# Side-chain substitutions in a minibinder against a MarR family regulator

The site on this bacterial MarR family transcriptional regulator poses a mixed chemical problem: small nonpolar side chains lie among long, flexible arginine, lysine and glutamine residues on a mostly helical surface. A binder must cover the nonpolar parts while leaving the polar groups either paired or in water.

Target sequence: MRQPTDPRELQRLDRQLCFALYSSSLQMTKLYKPVLAPLGLTYPQYLVLLVLWEHDAQPKAQREPIGVGELGRRLYLDSGTLTPLLKRMEIAGLVARTRAADDERRVALSLTDAGRALQRRAAGVPQQVACATGCKLTEISELTTRLQQLRDHVADHLALAA

Starting 91-residue minibinder: NGEKQKEVEKAIKEFLAALIYLAAQPDKDEDAILRVLNRAYIYFEEKDVSPKIASNFFKLAGFILNEEDPKKIEEAVKEYLKFFREEWKKQ

Structure prediction before any mutation:
């Protein structure tokens, strides 16, 4: 974005990058709610399953145990958020938590048969959501890439300032 | 137009028939299911099918993949095709 000639334009709500991100996130969450309801899932639970389905798809010989720490890094969620979320998913019979063989304080996460079955039931969710945005596939891909770049640049900045 | 409508409707029926067939198999071929879903998504983009028609197709696809009763699948397909025809006229 080029700098505006009037400094007060940077203070307009419709010029705020932070608000565009915030409000877009709210709308996406609202979009997912009715889409995920038939599956019995909340949006955070769906994100956890996306990670675990990717992990479960790896060949067994190459599959390293996945823990709460790695899940948190992938999802940008802290343990205070993840622990109660994972507990609810375990009670619902979707995930299992087991102590790692090499360190009993480490908890490994895995899918149950019910958690794996949800992958097939959810196979059309990505397309359903993508269509509802009204965006072309190339627009979605470009937007995703640019948002990831912004996220990473901000993360790098925060690390340097620390 | 009505010629484009018939073309798109035919493709939708072919995608649905493929999904119904694959969902009915004892061994679910998940790769084949995903290929049909991806081909349908690309087709809808190429034909500039409205977001409402396309999104509801994938809602139906999810239902098909999760429903065991053929009568319920048949009714859902009929309702979607009625919705498709009505929605197409609004364009």
């Amino acid at each position: 974005m080029r700098q505006p000639t009037d400094p007060r334009e940077l203070q307009r709500l419709d010029r705020q990058l932070c608000f565009a991100l915030y409000s877009s996130s709210l709308q996406m969450t609202k979009l997912y709610k009715p889409v995920l309801a038939p599956l019995g899932l909340t949006y955070p639970q769906y994100l956890v399953l996306l990670v675990l389905w990717e992990h479960d798809a790896q060949p067994k010989a190459q599959r390293e145990p996945i823990g709460v720490g790695e899940l948190g890094r992938r999802l940008y969620l802290d343990s205070g958020t993840l622990t109660p979320l994972l507990k609810r998913m375990e009670i619902a019979g979707l995930v299992a938590r087991t102590r790692a063989a090499d360190d009993e304080r480490r908890v490994a996460l895995s899918l149950t048969d019910a958690g794996r079955a949800l992958q097939r039931r959810a196979a059309g969710v990505p397309q359903q959501v993508a269509c509802a945005t009204g965006c072309k596939l190339t627009e979605i891909s470009e937007l995703t890439t640019r948002l990831q770049q912004l996220r990473d640049h901000v993360a790098d900045h925060l690390a340097l300032a620390a | 137009n009505g010629e484009k409508q018939k073309e798109v409707e035919k493709a939708i029926k072919e995608f649905l028939a493929a999904l119904i067939y694959l969902a009915a198999q004892p061994d679910k071929d998940e790769d084949a299911i995903l290929r049909v879903l991806n081909r349908a998504y690309i087709y809808f983009e190429e034909k500039d099918v409205s977001p409402k028609i396309a999104s509801n197709f994938f809602k139906l696809a999810g239902f098909i993949l999760n429903e065991e009763d053929p009568k319920k699948i048949e009714e859902a397909v009929k309702e979607y095709l009625k919705f498709f025809r009505e929605e197409w006229k609004k364009q």

All structures and binding outcomes here are computational predictions, and none has been measured. Each mutant is made from and compared with the incumbent, the best design so far. Mutations are always in the binder, and target residues are labelled as such.

## E45I/N66Y

E45, in helix 2, lies against target K136 and L137 and hydrogen-bonds to the latter's backbone. N66, in helix 3, hydrogen-bonds to target R121. The takeaway for E45I/N66Y is that predicted binding deteriorates sharply. The mutant cannot be placed reliably on the target, perhaps because two polar attachments are disturbed at once.

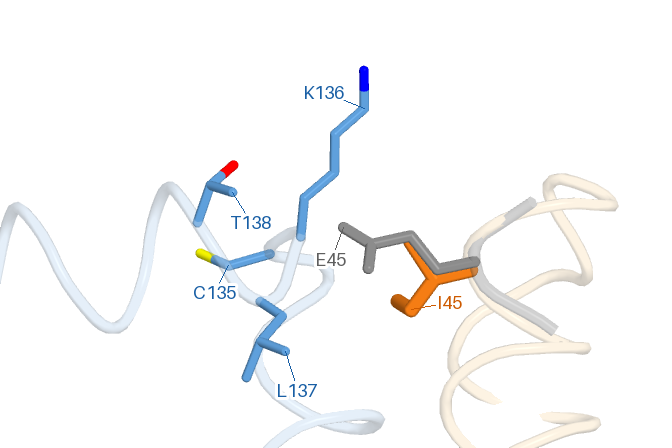
E45I with target C135, K136, L137 and T138, showing the old side chain in gray, the new one in orange and target residues in blue. In every panel, a dashed line is a polar contact in that particular model; the text goes by what most predictions agree on, which may be fewer bonds.

## E45D/A54G

This mutant shortens the acid beside target K136 and L137 and removes the helix 3 methyl group resting on target C131. E45D/A54G makes predicted binding stronger and becomes the incumbent. D45 keeps the contacts with target L137 and adds a salt bridge and a backbone hydrogen bond to target K136. G54 only grazes target C131, and binder N66 loses its bond to the target R121 backbone. Better carboxylate placement may explain the gain, although neither mutation is tested alone.

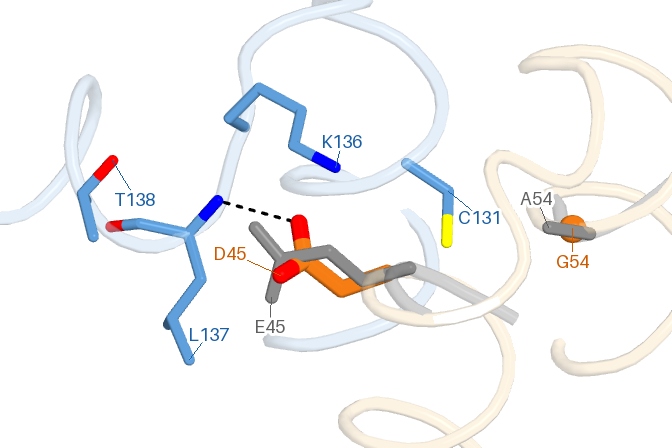
E45D/A54G with target C131, K136, L137 and T138.

## E30L

E30, in helix 2, lies against target R120 and forms a salt bridge with it. Carrying E30L, the binder is predicted to bind better than the incumbent, and the mutation is kept. L30 contacts both target Q119 and R120. Covering their methylene groups may be worth more than an ion pair that competes with water.

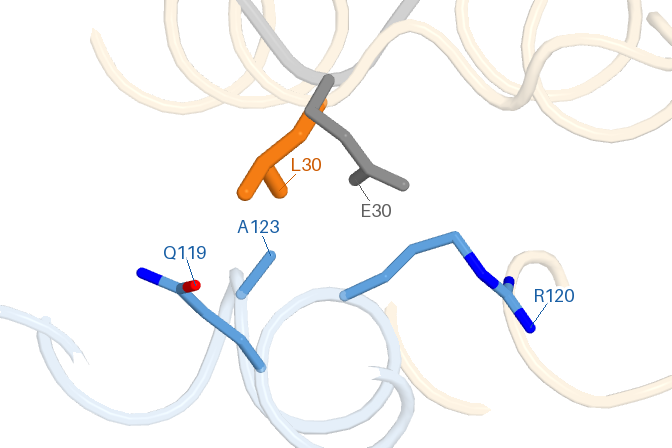
E30L with target Q119, R120 and A123.

## K59F

K59, in helix 3, only brushes target Q128. In a word, the prediction for K59F is worse. F59 makes fuller contact with that glutamine, so the contacts do not explain the loss.

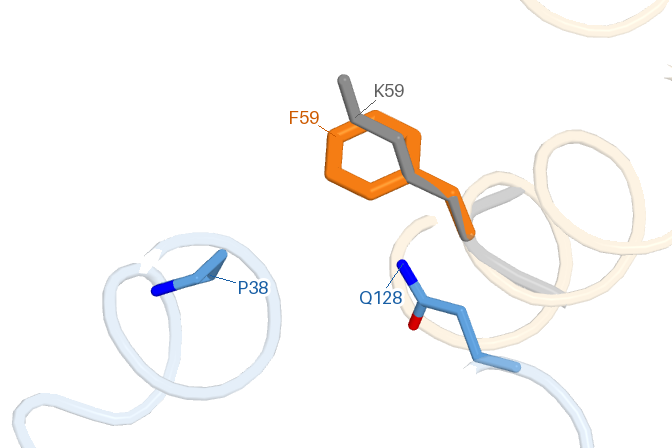
K59F with target P38 and Q128.

## K59A/L65Y

The lysine near target Q128 is truncated, and helix 3 residue L65, whose backbone hydrogen-bonds to target R120, becomes aromatic. The upshot is that modelled binding deteriorates greatly. A59 remains marginal, while Y65 leans on target R120 without the hydrogen bond. Losing that bond may contribute, but the two mutations' effects cannot be separated.

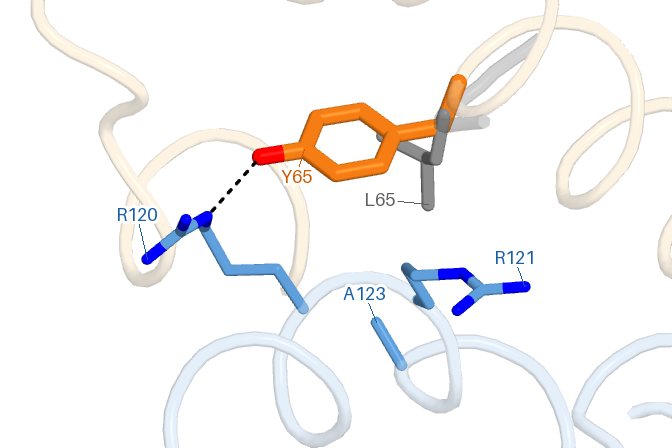
L65Y with target R120, R121 and A123.

## K59L/W88F

K59 skims target Q128, whereas W88, in helix 4, has no persistent target contact. K59L/W88F makes predicted binding weaker. Contacts at both positions are essentially unchanged and offer no explanation, though all three mutants that replace this lysine with a nonpolar residue fall behind.

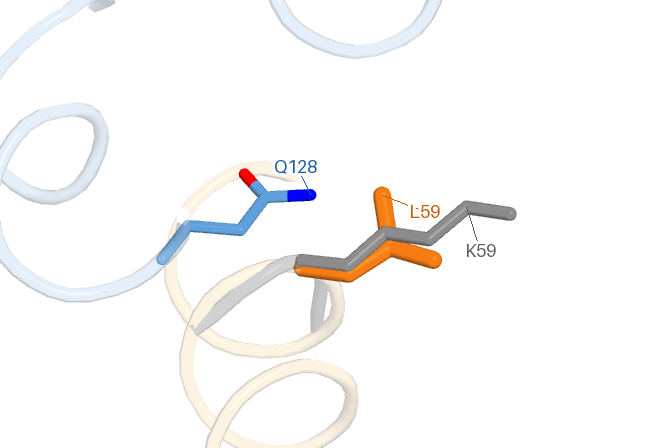
K59L with target Q128.

## Y41V

Y41, in helix 2, spans target Q127, A130, C131 and L137. With Y41V, the binder is expected to bind worse than the incumbent. Valine reaches only target Q127 and L137. It probably leaves the small nonpolar residues uncovered, a cost that added contact between binder D45 and target K136 does not offset.

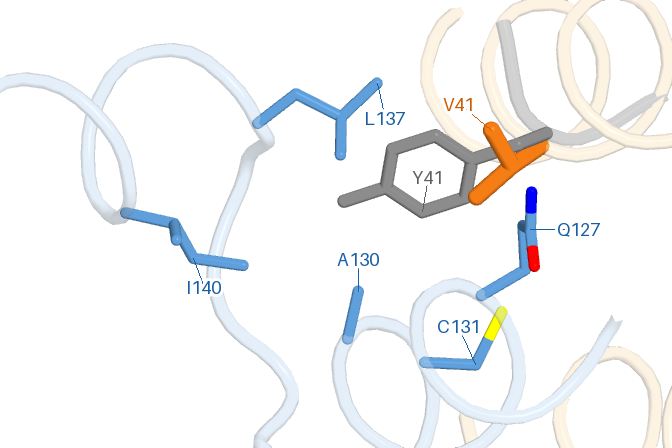
Y41V with target Q127, A130, C131, L137 and I140.

## F58L

F58, in helix 3, rests on target Q127, Q128 and C131. Summed up briefly, the prediction for F58L is far worse. No dependable bound arrangement emerges. Leucine is also hydrophobic, which suggests that the size and flat face of the ring matter here.

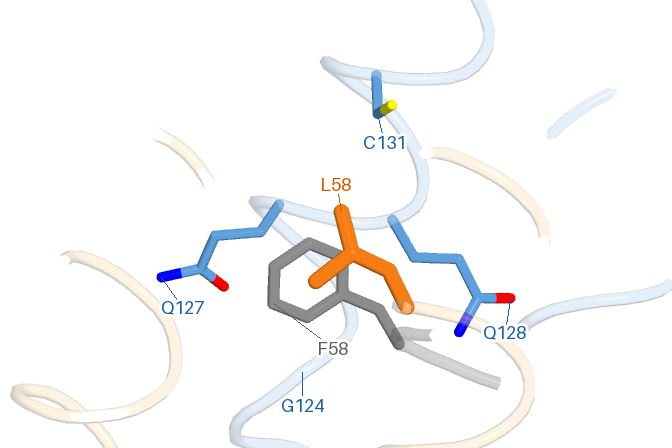
F58L with target G124, Q127, Q128 and C131.

## A11K

A11 sits in helix 1 and makes no sustained contact with the target. The takeaway for A11K is that predicted binding holds about steady, and the incumbent stays. K11 also fails to engage the target, which probably explains why the added charge matters little.

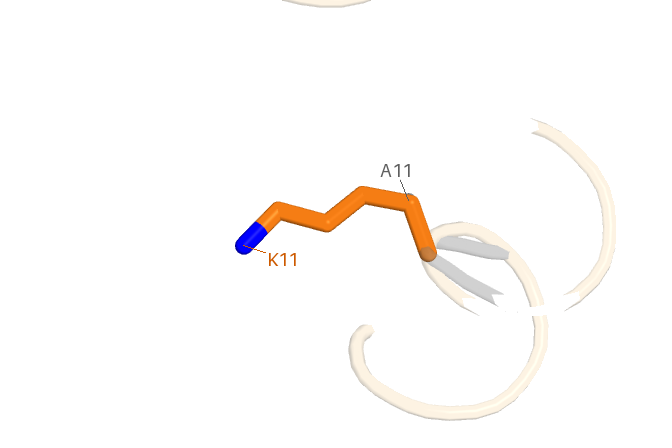
A11K, with no target residue close enough to be drawn.

## K28P/S55Y

Loop residue K28 touches target R120, and S55, in helix 3, touches target A132. K28P/S55Y makes computed binding stronger, and both mutations are carried forward. P28 retains its partner, while Y55 extends across target V35, Q128 and A132. The ring plausibly buries more surface, and proline may stiffen the loop, but this comparison does not apportion the gain.

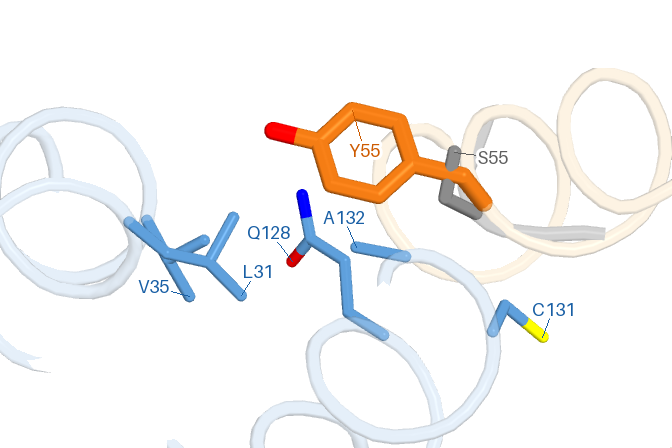
S55Y with target L31, V35, Q128, C131 and A132.

## Y55L/N66D

Y55 covers target V35, Q128 and A132, and in this incumbent N66 hydrogen-bonds to both the backbone and side chain of target R121. Carrying Y55L/N66D, the binder is predicted to bind far worse. L55 keeps only target Q128, which also gains contacts from binder F58 and K59. D66 trades the hydrogen bonds for a salt bridge. Reduced coverage, loss of the amide donor, or both could be responsible.

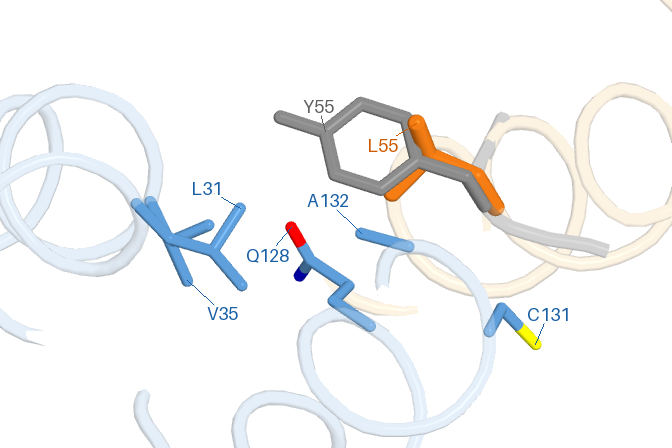
Y55L with target L31, V35, Q128, C131 and A132.

## D45T/F58L

D45 bonds to target K136 and L137, while F58 covers target Q127, Q128 and C131. In short, the modelled result for D45T/F58L is much worse. T45 merely grazes target C135, and L58 contacts target G124 in place of C131. Binder D48 also loses its salt bridge to target K136, and binder P51 leaves target G134, suggesting a general retreat from the target loop.

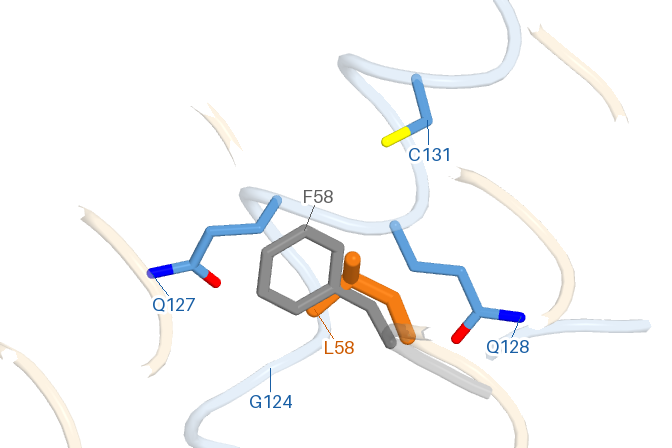
F58L with target G124, Q127, Q128 and C131.

## P28I/Y55S

P28 sits against target R120, and Y55 against target V35, Q128 and A132. The upshot for P28I/Y55S is that predicted binding deteriorates. I28 preserves the arginine contact, but S55 reaches only target C131 and A132. Loss of the ring is a likely cause, though a more flexible loop may contribute.

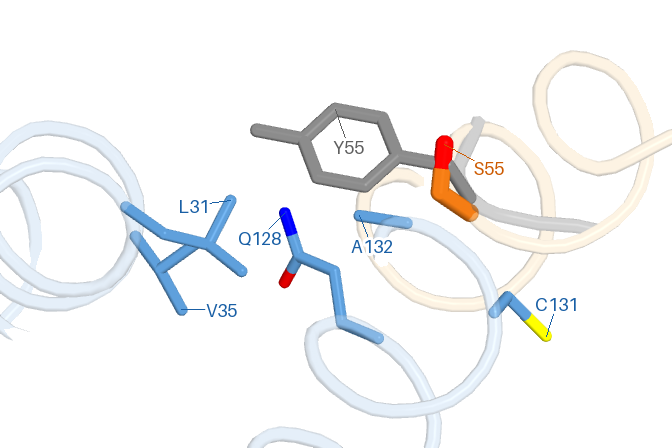
Y55S with target L31, V35, Q128, C131 and A132.

## L30G/F58L

L30 lies along target Q119 and R120, and F58 along target Q127, Q128 and C131. L30G/F58L makes expected binding much weaker. G30 has no lasting contact, and L58 again exchanges target C131 for G124. Binder L34 loses target A123, and binder N66 loses its bond to the target R121 backbone, so the disturbance appears to spread along both helices.

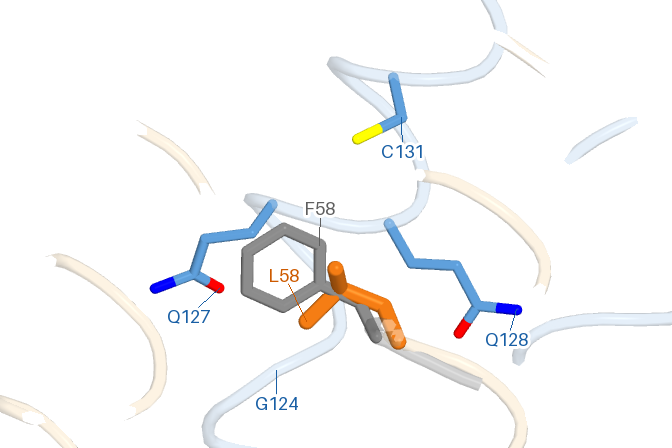
F58L with target G124, Q127, Q128 and C131.

## G54Y/F58D

G54 scarcely meets target C131, which F58 covers from one helical turn away, together with target Q127 and Q128. With G54Y/F58D, the binder is predicted to bind far worse than the incumbent. Its position on the target is uncertain. Burying a carboxylate in place of the ring would probably be costly, and Y54 may crowd the interface.

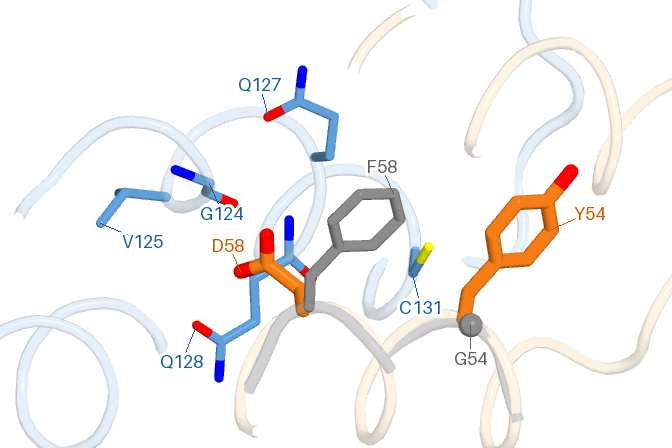
G54Y/F58D laid onto the earlier design's pose, with target G124, V125, Q127, Q128 and C131.

## L65K

In this incumbent, L65 makes only glancing contact with target R120, R121 and A123. The one-word prediction for L65K is worse. K65 settles against target R121, and binder N66 loses its bond to that residue's backbone. A positive charge beside two arginines may be unfavorable and may unsettle the neighboring hydrogen bond.

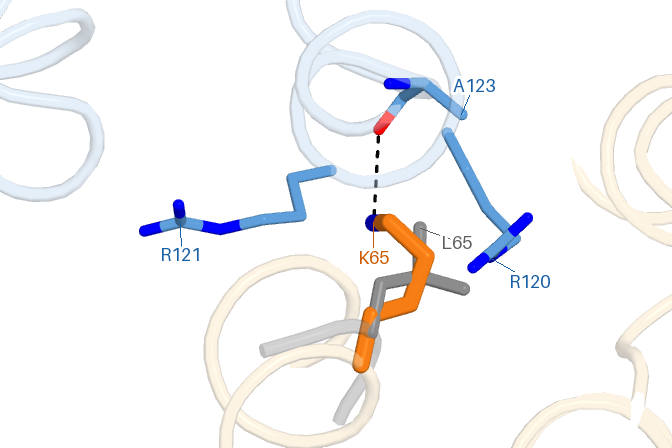
L65K with target R120, R121 and A123.

## Y55Q

The ring spanning target V35, Q128 and A132 is replaced by a flexible amide. The takeaway for Y55Q is that computed binding deteriorates severely. Q55 retains only target A132. This single mutation isolates position 55 and, consistent with the leucine and serine mutants, suggests that broad aromatic coverage is important.

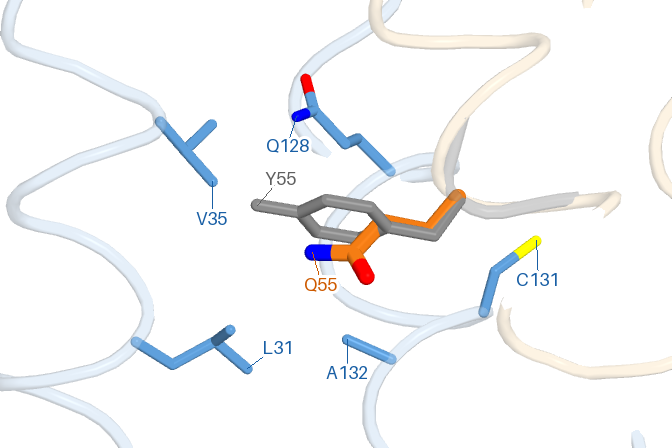
Y55Q with target L31, V35, Q128, C131 and A132.

## K28P/E30L/E45D/A54G/S55Y

The best design overall combines E45D/A54G, E30L and K28P/S55Y. It is predicted to bind far better than the starting design, and its interface is modelled with confidence.

Final sequence: NGEKQKEVEKAIKEFLAALIYLAAQPDPDLDAILRVLNRAYIYFDEKDVSPKIGYNFFKLAGFILNEEDPKKIEEAVKEYLKFFREEWKKQ

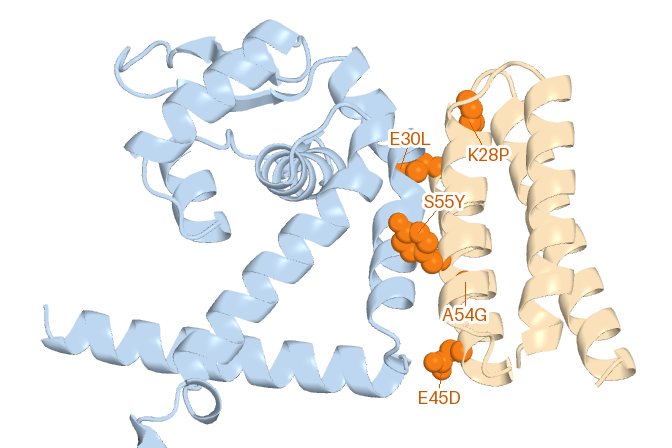
The whole final complex, with the target in pale blue, the binder in pale orange and side chains that differ from the start as orange spheres.

The predictions favor an aromatic center on binder helices 2 and 3. Y41 covers target Q127, A130, C131 and L137; F58 covers target Q127, Q128 and C131; and Y55 reaches from target Q128 and A132 to V35. On one flank, nonpolar side chains suit even a charged partner: P28, L30 and I33 lie against target R120, while L34 and L37 cover target A123.

The favored polar groups have specific partners. The short acids D45 and D48 pair with target K136, and the amides N38 and N66 hydrogen-bond to target Q127 and R121, respectively. The predictions argue against shrinking any of the three rings, replacing K59 with a nonpolar residue, or placing a positive charge at binder position 65 beside the target's arginines.